Interviewer: The target is a HEPN AbiU2-like domain-containing protein from Nostoc: MTVTSEELGKLLDGIANNLVHASIHNRLHTNLCKASEEYNYEMNHSPVFWQLTINAHATTTILMLCRVYDTHKDSLNLKKLLNIISANSKLFEKDNFCERIKDRQFIDELSQIPRVPDHKIITRDIEYVSEETNPLVKKLSEFRDKQVAHTDRRSILDASLNINTVLWGEVEELLSRGIEIFNTYEGLFRASSWVSYMPGEEDYQRVLKSVRQTNIMR

The starting design is a 64-residue minibinder: SEEETRAELKETKRQMKEIGIRASKNGGVKSPADRKTLDALKKLLARLVYELGENVGKPVRVDQ

Where do they meet?

Designer: The binder's second helix lies against target Val195 to Asp203, its tail pairs with the target strand around Ser193, and its first helix reaches target Ile113. All structures and binding changes here are computed, with no measurement to confirm them.

Interviewer: What does the binder mutation p.Val60Phe do?

Designer: Binder Val60, in a loop, touches target Val195 and Pro199 and shares a backbone hydrogen bond with Val195. The variant outperforms the start in silico and becomes the running best. Phenylalanine keeps the same partners, perhaps covering them more fully, while binder Ser24 and Lys42 gain hydrogen bonds.

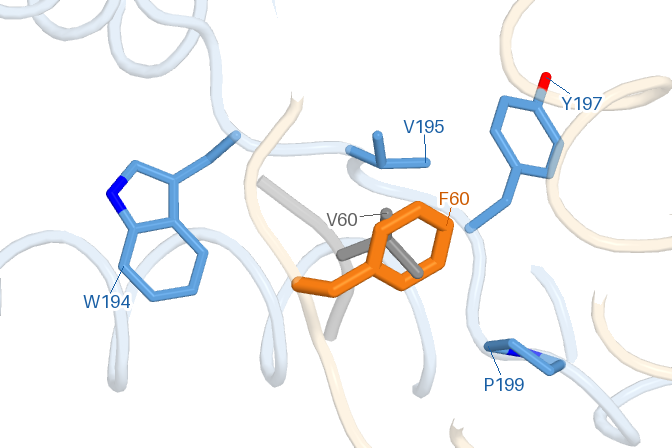
Binder p.Val60Phe, old side chain gray and new orange, with target Val195 and Pro199 in blue. Only one of the repeated predictions is pictured each time, with dashes for its possible hydrogen bonds; the description keeps to bonds found in a majority of the models.

Interviewer: And p.Ala46Phe with p.Gln64Tyr?

Designer: Binder Ala46, on the second helix, touches target Tyr197 and Pro199, while terminal Gln64 bonds through its backbone to target Arg104 and Ala191. The pair performs about like the running best and is set aside. The rings add target Met198, Glu201, Glu202 and Ser192, without evident benefit.

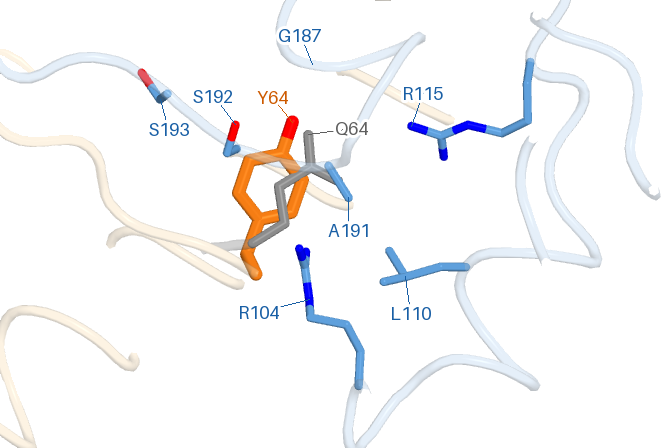
Binder p.Gln64Tyr with target Arg104, Ala191 and Ser192.

Interviewer: What about p.Lys43Tyr?

Designer: Binder Lys43, on the same helix, rests against target Tyr197. The prediction hardly moves, so lysine stays. Tyrosine hydrogen-bonds to target Glu202, but binder Arg47 loses its salt bridge to that residue, possibly an even trade.

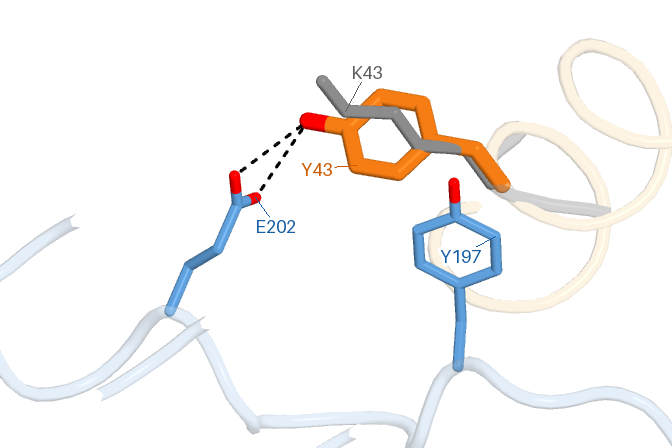
Binder p.Lys43Tyr with target Tyr197 and Glu202.

Interviewer: How do p.Gly27Met and p.Gly57Phe fare together?

Designer: Both are in binder loops: Gly27 grazes target Ile121, Thr184 and Leu188, and Gly57 shares a backbone hydrogen bond with target Pro199. The variant roughly ties in silico, and both glycines remain. Methionine meets target Asp118 and Ile121, while phenylalanine finds no lasting partner, so gains and losses may cancel.

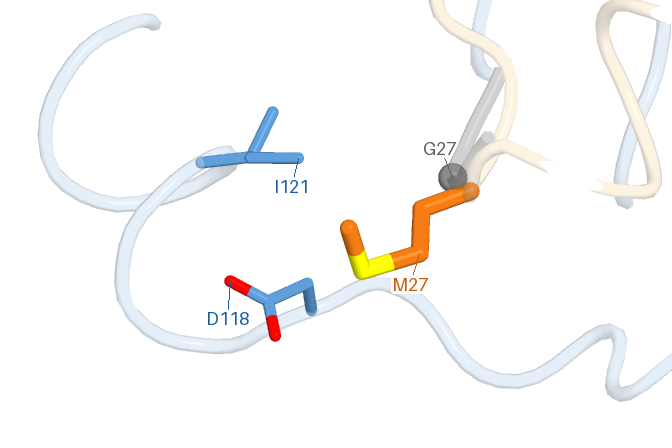
Binder p.Gly27Met with target Asp118 and Ile121.

Interviewer: What happens with p.Asn55Leu?

Designer: Binder Asn55, in a loop, only brushes target Pro199. This mutation underperforms the running best in silico by a wide margin and is dropped. Leucine makes no stable contact, the binder shifts, and its first helix loses contacts with target Ile113 and Arg115. Asparagine may support a loop shape that leucine cannot.

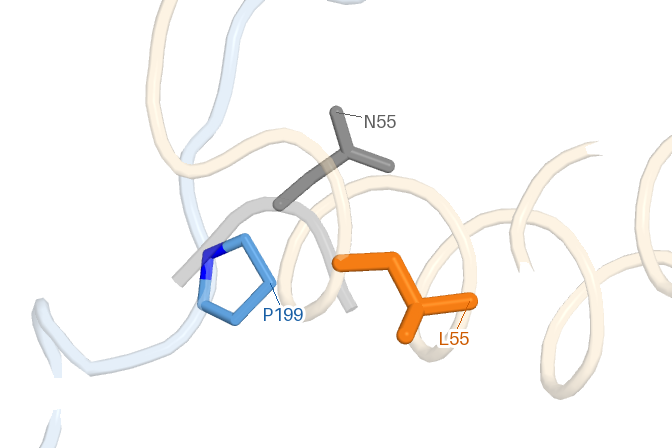
Binder p.Asn55Leu with target Pro199.

Interviewer: And p.Tyr50Ser with p.Phe60Val?

Designer: Binder Tyr50, on the second helix, lies over target Pro199 and Gly200 and hydrogen-bonds to Asp203 and Arg206. Binder Phe60 covers target Val195 and Pro199. In silico the pair underperforms heavily, so neither is kept. Serine bonds only to target Glu202, while valine keeps the ring's partners and adds target Tyr197. Undoing the earlier gain probably costs something, as may losing tyrosine's broad contact, but the serine is never tested alone.

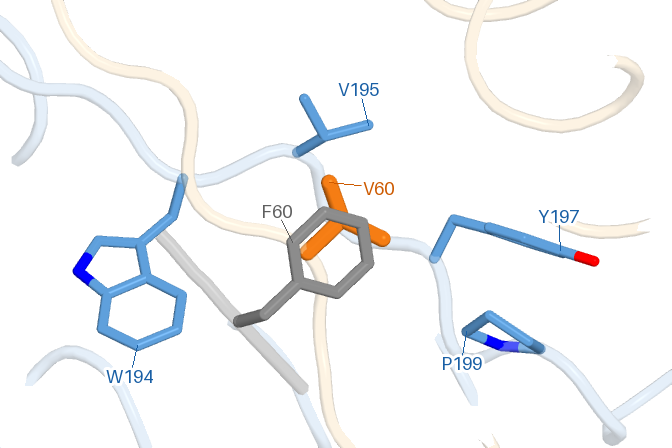
Binder p.Phe60Val with target Val195, Tyr197 and Pro199.

Interviewer: What does p.Lys42Glu do?

Designer: Binder Lys42, on the second helix, touches target Val195 and Tyr197 and hydrogen-bonds to Ser193 and the Trp194 backbone. The charge reversal outperforms in silico, giving a new running best. Glutamate keeps the packing and bonds instead to the side chain and backbone of target Ser196. A hydrogen-bond acceptor may suit this spot better than a donor.

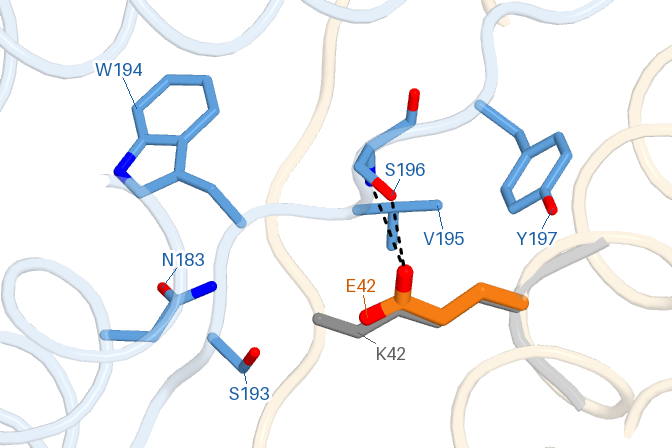
Binder p.Lys42Glu with target Ser193, Val195, Ser196 and Tyr197.

Interviewer: How about p.Lys58Trp?

Designer: Binder Lys58, in a loop, skims target Met198 and Pro199. The computed result is about level, and lysine stays. Tryptophan settles against target Val20, His21, Ile24 and Met198, but binder Gly57 and Pro59 lose contacts, which may offset that.

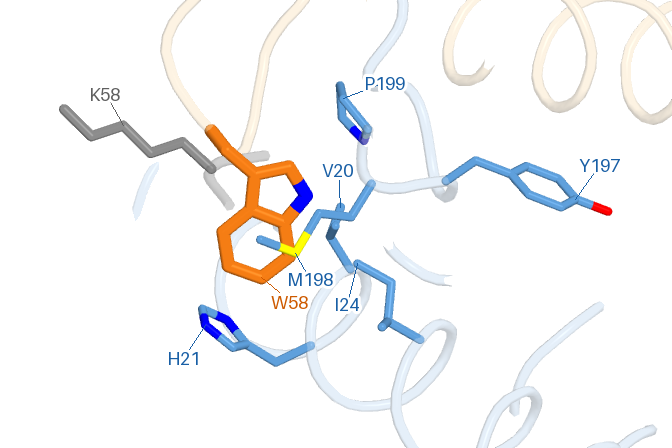
Binder p.Lys58Trp with target Val20, His21, Ile24 and Met198.

Interviewer: And p.Ser24Ala with p.Val49Leu?

Designer: Binder Ser24, on the first helix, touches target Ile113 and hydrogen-bonds to Arg115. Binder Val49, on the second, touches target Pro199. Together the mutations outperform in silico, and both join the running best. The packing persists without the Arg115 bond, and binder Lys17 and Ile21 now engage target Glu109, the lysine through a salt bridge. Both new residues favor helices and suit nonpolar neighbors, which may help, though neither can be credited alone.

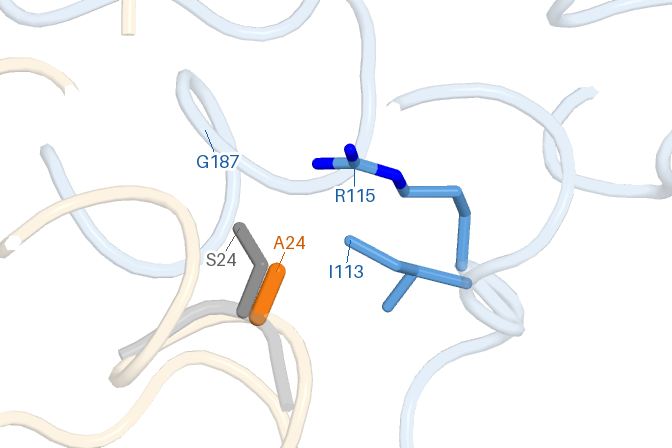
Binder p.Ser24Ala with target Ile113 and Arg115.

Interviewer: What comes of p.Gln64Asn?

Designer: Binder Gln64 now touches target Ser193 and pairs with the backbone of Ala191. Predicted binding is essentially unchanged, so glutamine stays. Asparagine keeps the pairing and bonds to the backbone of target Ser192, suggesting a tolerant chain end.

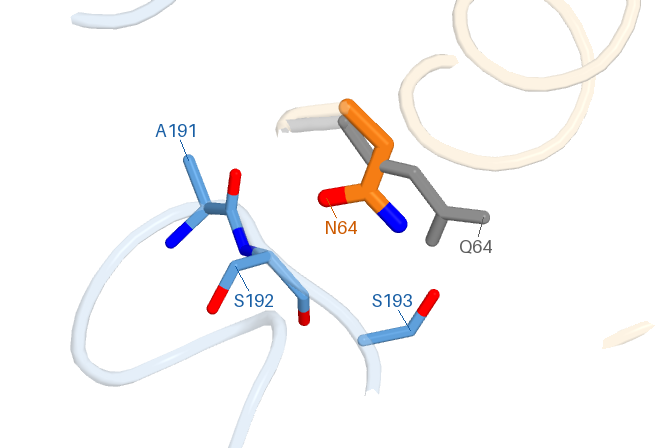
Binder p.Gln64Asn with target Ala191, Ser192 and Ser193.

Interviewer: What about p.Ala46Phe alone?

Designer: Binder Ala46 still sits against target Tyr197 and Pro199. This trial comes out about even, leaving alanine in place. The ring again adds target Met198, Glu201 and Glu202, but binder Glu42 loses its bonds to target Ser196, perhaps cancelling the gain.

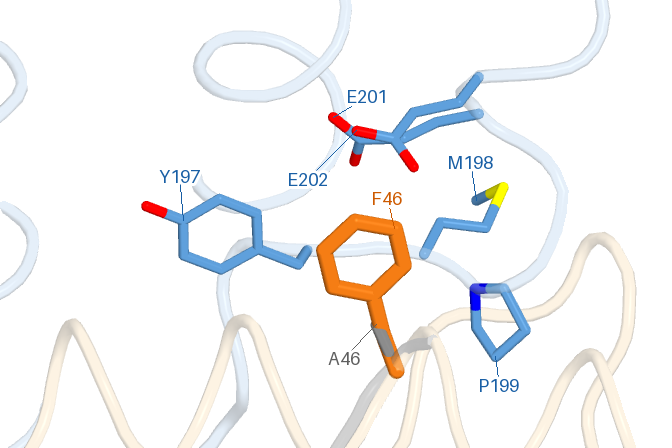
Binder p.Ala46Phe with target Tyr197, Met198, Pro199, Glu201 and Glu202.

Interviewer: And p.Lys43Arg?

Designer: Binder Lys43 leans on target Tyr197. The variant roughly matches the running best in silico and is not adopted. Arginine makes the same contact, so several long side chains seem to serve equally.

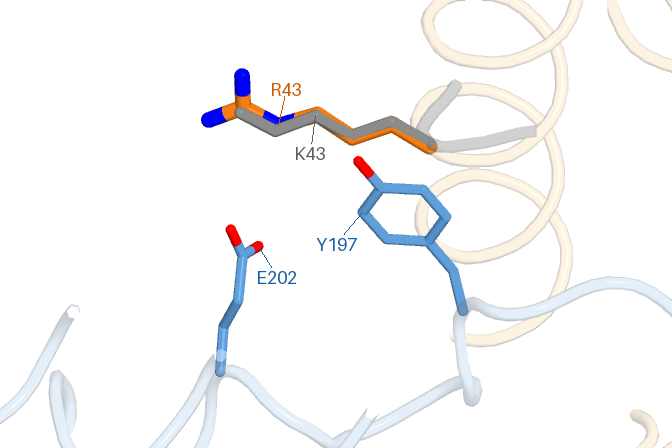
Binder p.Lys43Arg with target Tyr197 and Glu202.

Interviewer: How does p.Gly57Ser fare?

Designer: Binder Gly57 has its backbone bond to target Pro199. There is no clear computed difference, and glycine is retained. Serine loses that bond and only grazes target Met198, while binder Val56 picks up target Pro199, possibly compensating.

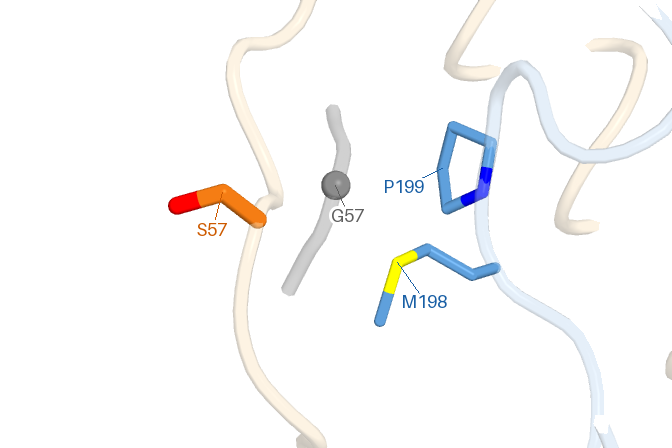
Binder p.Gly57Ser with target Met198 and Pro199.

Interviewer: What about p.Phe60Tyr?

Designer: Binder Phe60 lies against target Val195 and Pro199. The two rings perform much alike in silico, so phenylalanine stays. Tyrosine preserves those contacts, suggesting that the ring matters and the hydroxyl adds little.

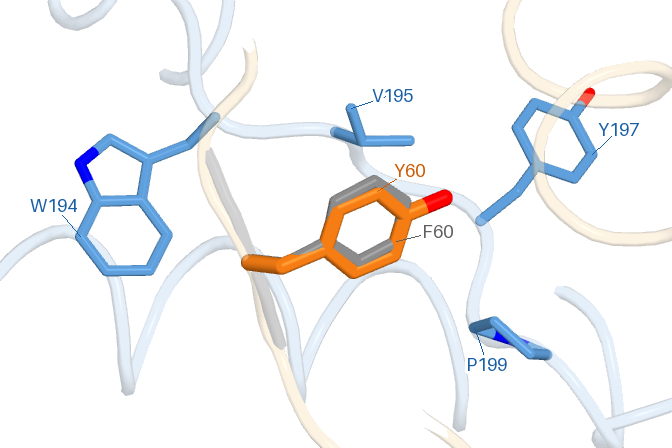
Binder p.Phe60Tyr with target Val195 and Pro199.

Interviewer: And p.Asp63Lys?

Designer: Binder Asp63, in the strand, forms a salt bridge with target Arg104. The prediction stays about the same, and aspartate remains. Lysine still touches that arginine, now placing like charges together. The contacts don't explain why this goes unpenalized.

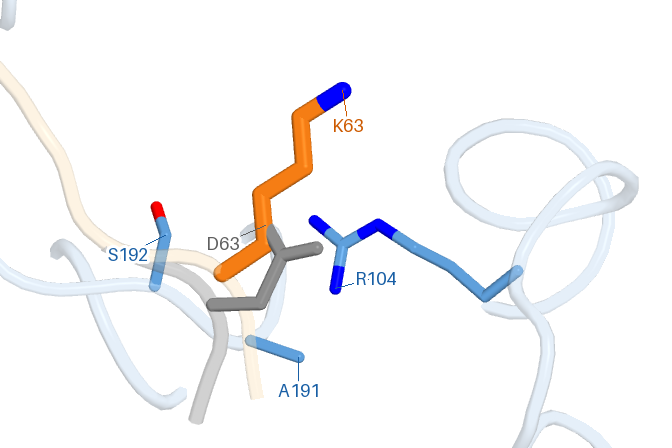
Binder p.Asp63Lys with target Arg104.

Interviewer: Which design is best overall?

Designer: The one carrying p.Ser24Ala, p.Lys42Glu, p.Val49Leu and p.Val60Phe: SEEETRAELKETKRQMKEIGIRAAKNGGVKSPADRKTLDALEKLLARLLYELGENVGKPFRVDQ

It far outperforms the start in silico, and its interface is modelled with confidence.

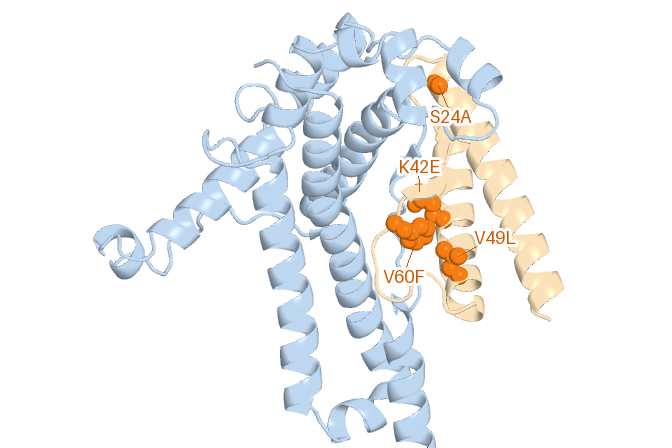
The final complex, target pale blue and binder pale orange, with side chains that differ from the start as orange spheres.

Interviewer: So what does this target want from a binder?

Designer: The predictions favor covering target Val195, Tyr197 and Pro199, with backbone pairing along the adjoining strand. On the binder, they prefer an aromatic ring to valine at position 60, and glutamate to lysine at 42, facing target Ser196. Alanine at 24 and leucine at 49 are favored as a pair. Binder Tyr50 appears worth keeping for its packing and its bonds to target Asp203 and Arg206.

They disfavor leucine in place of binder Asn55, although that residue hardly meets the target, and shrinking positions 50 and 60 together. Binder positions 27, 43, 46, 57, 58, 63 and 64 tolerate the substitutions tried, but extra bulk or contact there brings no predicted gain in binding.